The target is a pentapeptide repeat-containing protein from Nostoc sp.

Target sequence: MPANLSNADLSYSIMTNTNLVGAFYNSETIFPNGTDLSKAIYLDSGANLSNIFFTKINLSRVNLSNTNLSNSILKYIDLSYANLSNANLTNANLEGAILDGANLEGAIFCTTIMPNGSVRNN

Starting minibinder sequence: MSEEEKRERRERLRSEALNILSQIYDEADDDELEEEIEMLGHLVRMAEDDPDDAREALRRVRRIARKSRKSPDLYRDVEEILKGLIKLLES

Folding the sequences together gives this model.
Amino acid sequence: MPANLSNADLSYSIMTNTNLVGAFYNSETIFPNGTDLSKAIYLDSGANLSNIFFTKINLSRVNLSNTNLSNSILKYIDLSYANLSNANLTNANLEGAILDGANLEGAIFCTTIMPNGSVRNN
Amino acid sequence: MSEEEKRERRERLRSEALNILSQIYDEADDDELEEEIEMLGHLVRMAEDDPDDAREALRRVRRIARKSRKSPDLYRDVEEILKGLIKLLES
Repeated sequence: MPANLSNADLSYSIMTNTNLVGAFYNSETIFPNGTDLSKAIYLDSGANLSNIFFTKINLSRVNLSNTNLSNSILKYIDLSYANLSNANLTNANLEGAILDGANLEGAIFCTTIMPNGSVRNN
Repeated sequence: MSEEEKRERRERLRSEALNILSQIYDEADDDELEEEIEMLGHLVRMAEDDPDDAREALRRVRRIARKSRKSPDLYRDVEEILKGLIKLLES
């Protein structure tokens, strides 16, 4: 399971040998100086998340407005009450995802697989 | 082949690999395999510019395929895609 570091204060942590591949963080996450984030995923408004492979993770109430989620696998993910306004979901696969209460205003659906398996085009 | 054409082909290969990994994920019958496939997905995404990430993904796919008796054709397809991606990244 990739580590969820969103909103974490890690400023006093020792992270010199920590493997961050697939870990995700947001603008509120605080890292020790010099932390290598090159293999981690910035997961916040405006992020480029194209080709992301997320399954079965809980992203309820996260802010993903204006994100690029094109060509992503987002199966079985909990996006309840998430802000996906103006997100690009072209070719995204949301099969089995939970979108209850999510804000989808302005999101782009083009060949997007919706939670029930149907394909949606704006 | 221009750099733009190479980038477009790499993008198609990565997208194809992710779709196949999604199918393998659906057939997984234990949590460890699901987690390994998720890690593969991250490595395939990171292989945009670095052939070492694609090589690591290839090593992991081969290890998983030896342990699994389901869908050998899907694992073979992912292996061939990753080999092609490595060649493009090194060309």

All structures and binding changes described here are computational predictions, not experimental observations.

## Mutant 1: I37M, D53V

With I37M in the binder's helix 2 and D53V in helix 3, predicted affinity decreases. I37 rests against target F53, which methionine only grazes. D53 forms a salt bridge with target K39, a pairing that uncharged valine cannot make. Either loss could be responsible, and the starting sequence remains the working design.

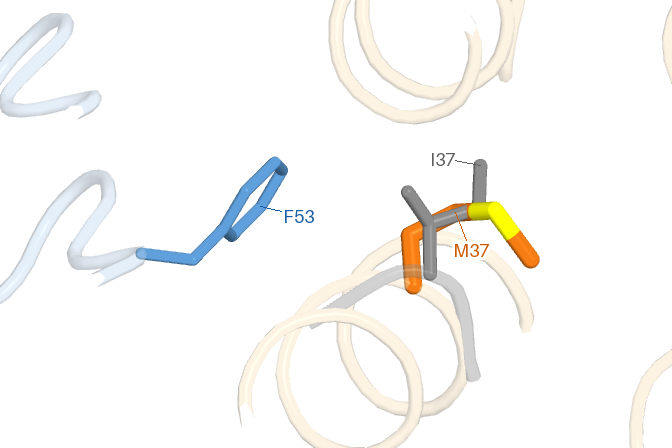
I37M beside target F53, with the old side chain in gray, the new one in orange and target residues in blue. Throughout, dashed lines are the polar contacts of just the one model drawn; the text follows the consensus of the predictions, so the two can differ.

## Mutant 2: R14Q, D26Q, R45L, M46E

Combining R14Q, D26Q, R45L and M46E makes the design far less likely to bind, by the model. In the working design, D26 pairs with target K75 and hydrogen-bonds to target Y76, while R45 bonds to the target backbone at N48 and S50. Glutamine lacks the charge and leucine the polar group, but the mutant cannot be placed reliably, so its contacts are unknown.

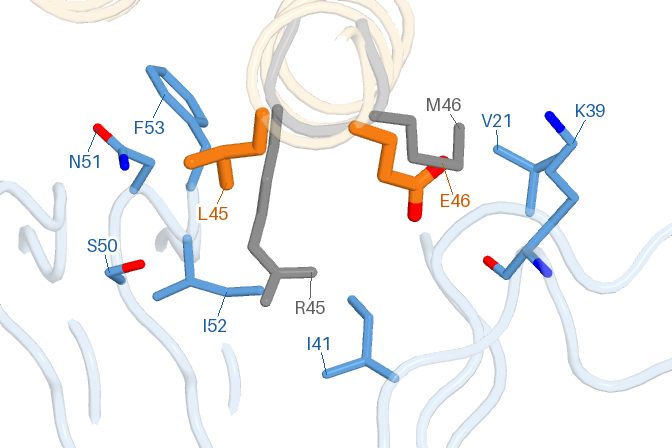
R45L and M46E, overlaid on the working design's pose, near target K39, S50, N51 and I52.

## Mutant 3: S15G, E34I

S15G and E34I leave the modelled interaction about as strong as before. Glycine gives up only marginal contact with target N51 and N71. Isoleucine exchanges the salt bridge to target K56 for packing against target T55 and K56, while binder Y25 loses its hydrogen bond to target T55. The new packing may offset these losses. Neither edit is kept.

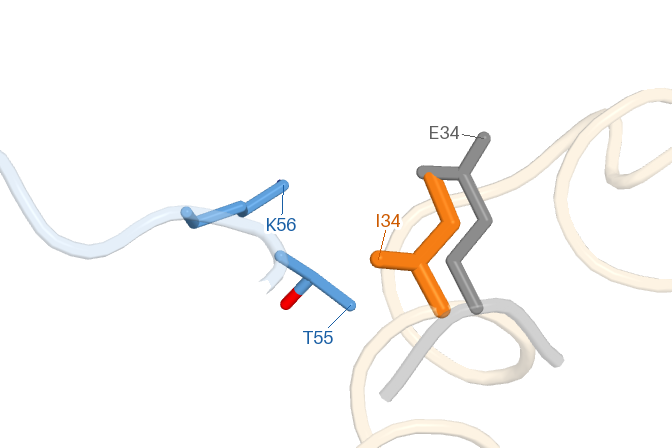
E34I next to target T55 and K56.

## Mutant 4: R14Y, E34D, M46R, D53E

The mutant carrying R14Y, E34D, M46R and D53E is expected to be a much weaker binder. It has no dependable modelled pose, so any explanation is tentative. The acids that pair with target K56 and K39 both change length, and arginine brings a positive charge where M46 lay against target K39. Altered reach and repulsion may both contribute.

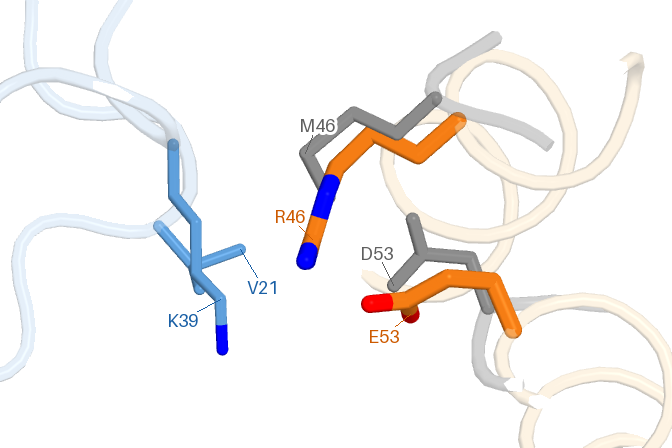
M46R and D53E with target V21 and K39.

## Mutant 5: E35A, I37T

Predicted affinity holds roughly steady with E35A and I37T, both in helix 2. Position 35 only brushes target M1 before and after. Threonine loses most of isoleucine's contact with target F53 at little apparent cost, which points to D53V as the likelier problem in mutant 1. The working design is unchanged.

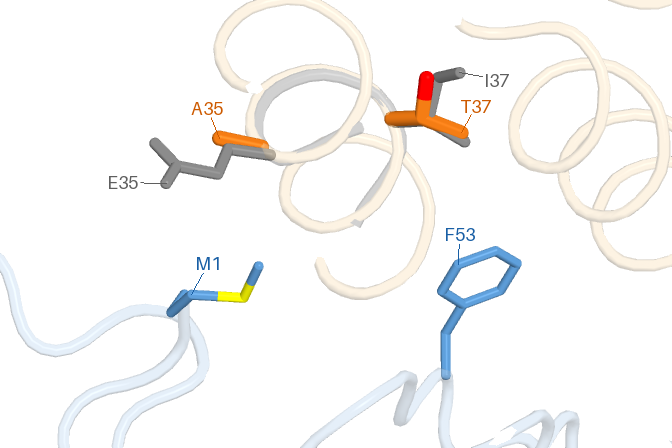
I37T and E35A with target F53 and M1.

## Mutant 6: E11D, M39L

After E11D and M39L, the design is about as likely to bind, by the model. In helix 1, E11 hydrogen-bonds to target N51 and N71, whereas the shorter aspartate scarcely reaches the former. Leucine takes over methionine's contact with target V21. The bonds from position 11 appear dispensable, though neither edit is adopted.

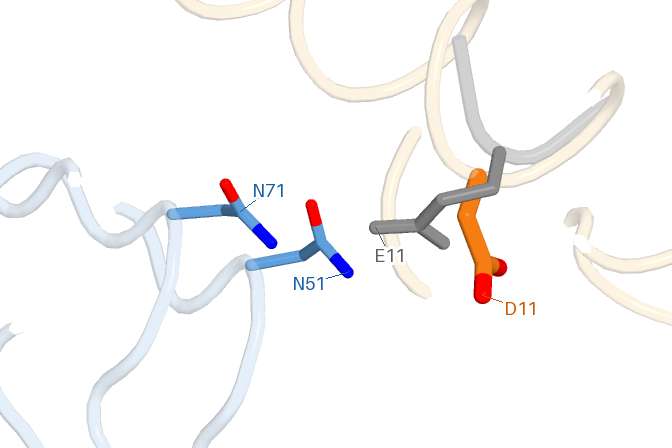
E11D near target N51 and N71.

## Mutant 7: E11D, L18G, Y25V, M39I

The modelled interaction gets much weaker with E11D, L18G, Y25V and M39I. In helix 1, L18 covers target N51 and F53, and Y25 lies against target T55, K56 and Y76. Glycine and valine leave only glancing contacts, as does I39 at target V21. Since E11D is tolerated in mutant 6, lost packing is the probable cause.

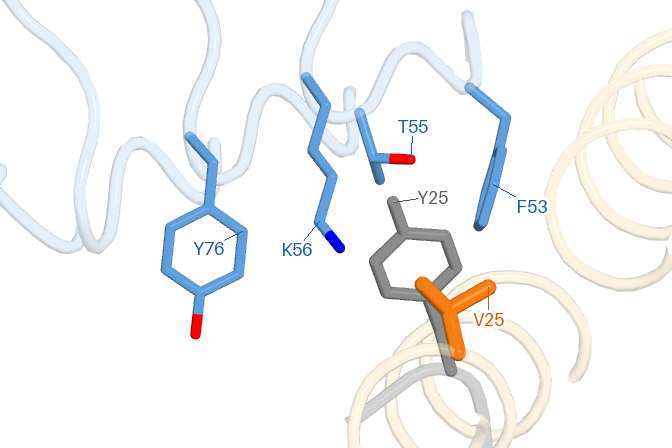
Y25V among target F53, T55, K56 and Y76.

## Mutant 8: E38Q, R45Y

With E38Q and R45Y in helix 2, predicted affinity increases. Q38 gives up glutamate's packing against target F53, but keeps a hydrogen bond to target T55 and adds one to that residue's backbone. An amide can both donate and accept, which may suit this site.

Y45 retains arginine's bond to the target backbone at N48, loses the one at S50, and spreads along the target loop from L49 to I52. Either edit could supply the gain, and both enter the working design.

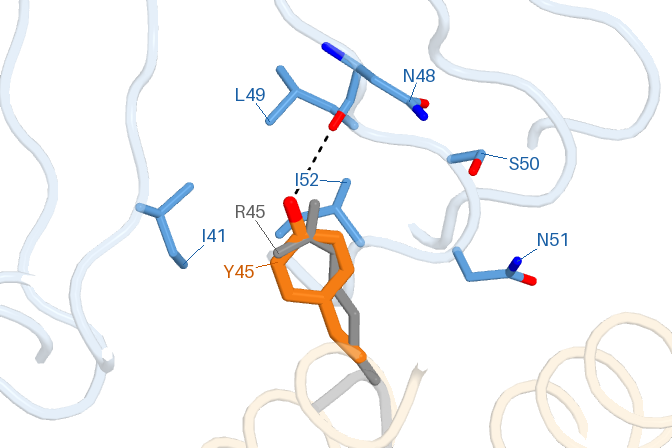
R45Y beside target I41 and the loop from N48 to I52.

## Mutant 9: Y25H, D26E, E34K, I37Y

Y25H, D26E, E34K and I37Y together give what is expected to be a far weaker binder. No trustworthy pose emerges to explain it. Judging from the old contacts, K34 may repel target K56, the partner of E34. Histidine also offers target T55, K56 and Y76 a smaller ring, and Y37 might crowd target F53.

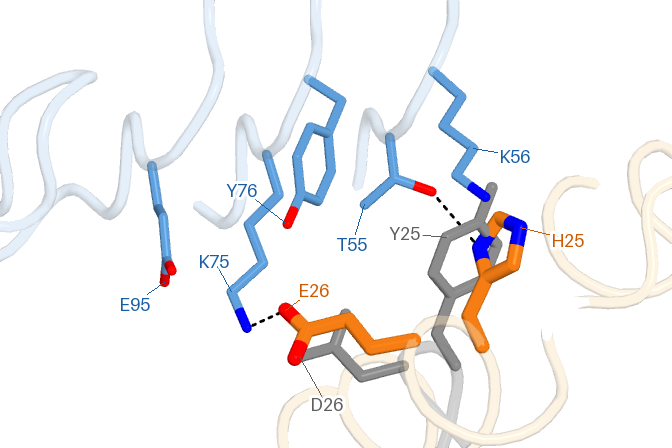
Y25H and D26E with target T55, K56, K75, Y76 and E95.

## Mutant 10: M46L, R60I

M46L and R60I make little difference to predicted affinity. Leucine leans on target K39 as methionine does, plausibly because either can meet the hydrocarbon stem of a lysine. Position 60, in helix 3, has no lasting contact with the target in either form. Neither edit is carried forward.

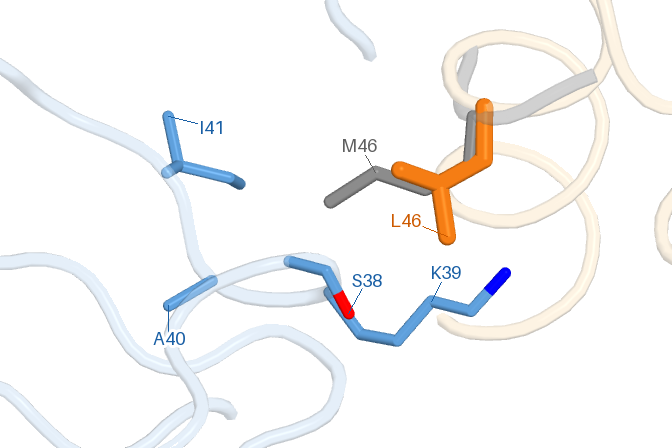
M46L beside target S38, K39, A40 and I41.

## Mutant 11: E34K, D50N

Introducing E34K and D50N makes the design less likely to bind, by the model. Both edits remove salt bridges: K34 no longer engages target K56, and neutral N50, in a binder loop, hardly meets target K39. Binder Y25 also slips off target K56. Mutant 3 tolerates losing the E34 bridge, so the charge reversal or the loss of D50 may matter more.

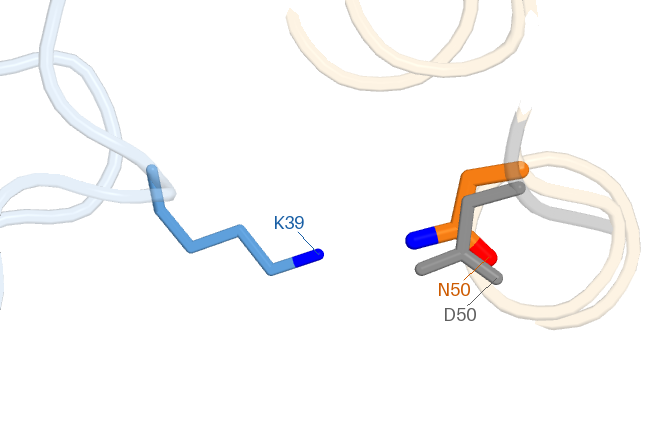
D50N next to target K39.

## Mutant 12: L18H, M46E

The modelled interaction is essentially unchanged by L18H and M46E. Histidine keeps leucine's contact with target F53, though not with target N51. Glutamate lies against target K39 without forming a salt bridge, a reminder that neighbouring opposite charges need not pair. The working design keeps L18 and M46.

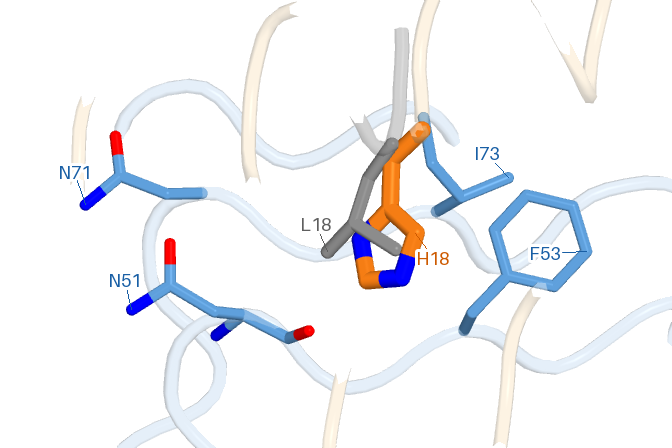
L18H among target N51, F53, N71 and I73.

## Mutant 13: Q38M, G41M, M46F, D53Q

Predicted affinity decreases sharply with Q38M, G41M, M46F and D53Q. Packing replaces both the hydrogen bonds from Q38 to target T55 and the salt bridge from D53 to target K39, while F46 adds contact with target I41. M41 now presses on target F53, and binder L18 and L21 lose that ring. Filling the space beside a glycine may thus displace helix 1, although the polar losses could matter as much.

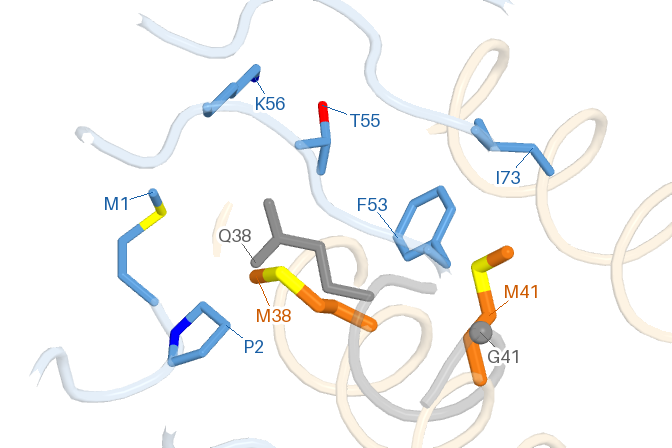
Q38M and G41M with target M1, P2, F53 and T55.

## Mutant 14: E11Y, L18V, E34F, H42Y

A design with E11Y, L18V, E34F and H42Y is expected to bind about as well as the working design. Y11 hydrogen-bonds to target S70 and N71, V18 still meets target F53, and Y42 adds a bond to the backbone of target K39. However, F34 forfeits the salt bridge to target K56, and binder D26 loses its bond to target Y76. Gains and losses may cancel, and no edit is retained.

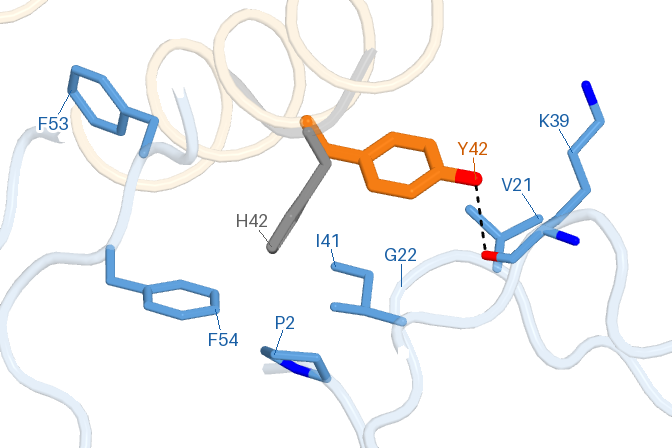
H42Y near target V21, G22, K39 and I41.

## Mutant 15: S15A, Y25F, Y45F, M46L

S15A, Y25F, Y45F and M46L leave predicted affinity about where it was. F25 and L46 preserve the old packing, and position 15 stays peripheral. F45 loses the bond to the backbone of target N48 but still lines the adjoining loop. At binder positions 25 and 45, the ring seems to matter more than the hydroxyl. The working design stays the same.

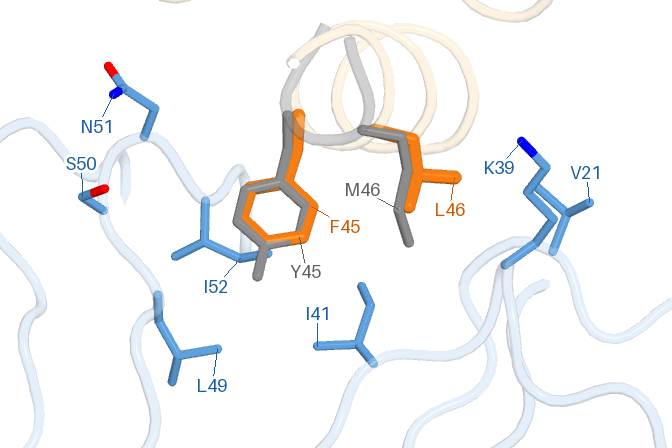
Y45F and M46L with target K39, I41 and the loop from L49 to I52.

## Mutant 16: E11N, N19K, Y25F, L40V

The modelled interaction gets stronger with E11N, N19K, Y25F and L40V. The contacts do not explain why. N11 loses a hydrogen bond to target N51, neither K19 nor V40 consistently touches the target, and F25 sits against target T55, K56 and Y76 just as tyrosine does. No single edit can be credited, and all four join the working design.

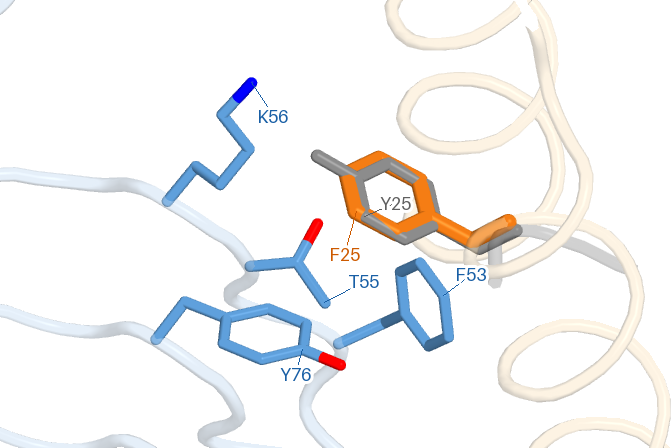
Y25F among target F53, T55, K56 and Y76.

## Mutant 17: R14K, L18Y, F25L, D26E

With R14K, L18Y, F25L and D26E in helix 1, the design is much less likely to bind, by the model. K14 lets go of target N51, while Y18 bonds to that residue's backbone. L25 loses the packing against target Y76, and E26 keeps the bridge to target K75 but not the hydrogen bond to target Y76. Binder S22 switches from target I73 and K75 to T55, suggesting that the helix shifts into a poorer fit despite its new contacts.

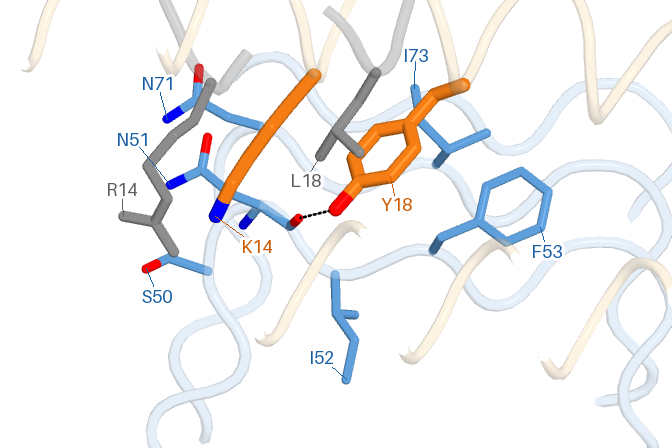
L18Y and R14K near target N51, F53, N71 and I73.

## Mutant 18: Q38E, H42N, Y75L, S91V

Q38E, H42N, Y75L and S91V yield what is expected to be a weaker binder. E38 still bonds to target T55, but no longer to its backbone. H42 bonds to the target backbone at G22 and K39 and rests against target G22 and I41, all of which the smaller asparagine loses. Binder positions 75 and 91 make no sustained target contact, so the helix 2 edits are the likelier cause. None is kept.

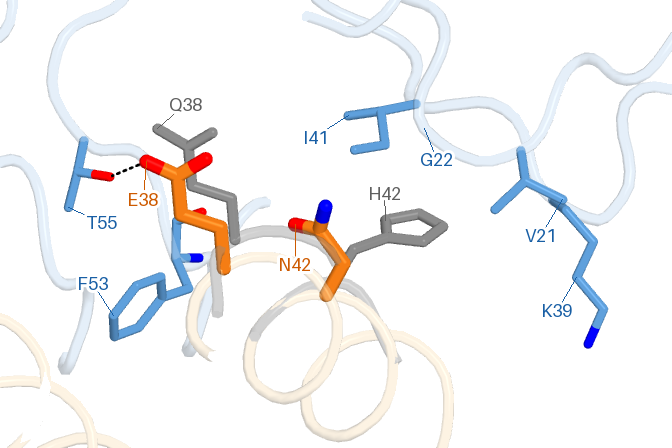
H42N and Q38E with target G22, K39, I41, F53 and T55.

## The resulting design

The best design overall is mutant 16, which carries E11N, N19K, Y25F, E38Q, L40V and R45Y. It is expected to be a far stronger binder than the starting design, and its interface is predicted with confidence.

Final sequence: MSEEEKRERRNRLRSEALKILSQIFDEADDDELEEEIQMVGHLVYMAEDDPDDAREALRRVRRIARKSRKSPDLYRDVEEILKGLIKLLES

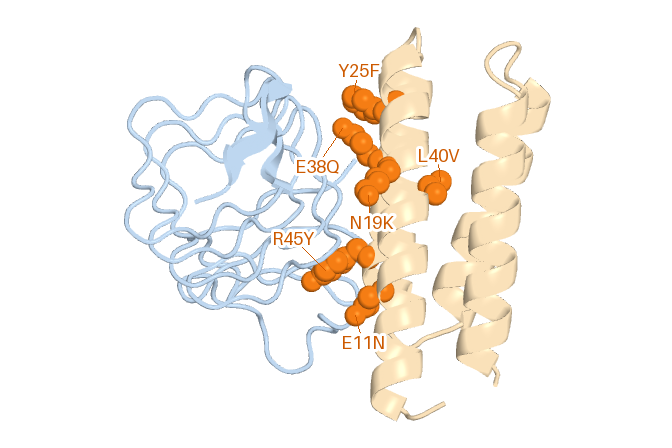
The final complex, with the target in pale blue, the binder in pale orange and side chains that differ from the start as orange spheres.

## What the target asks of a binder

The predictions favor a binder that covers the target's loops with helices 1 and 2, although each positional preference is inferred from edits made in groups. Binder L18, L21 and I37 gather around target F53. Histidine or valine is tolerated at binder position 18, and threonine at 37. Phenylalanine or tyrosine suits position 25, against target T55, K56 and Y76, and also position 45, along the target loop from L49 to I52.

Around this packing, the model favors polar groups that reach the target backbone, namely glutamine at binder position 38 and histidine, or perhaps tyrosine, at 42. It also favors acids facing the target's lysines: binder D26 at target K75, and binder D50 and D53 at target K39. Binder E34 pairs with target K56 but can give way to a hydrophobic residue, and binder positions 11 and 46 accept varied side chains.

The predictions argue against placing positive charges opposite those lysines, removing the acids near target K39, stripping bulk from binder positions 18 and 25 together, or crowding target F53 with a large side chain at binder position 41.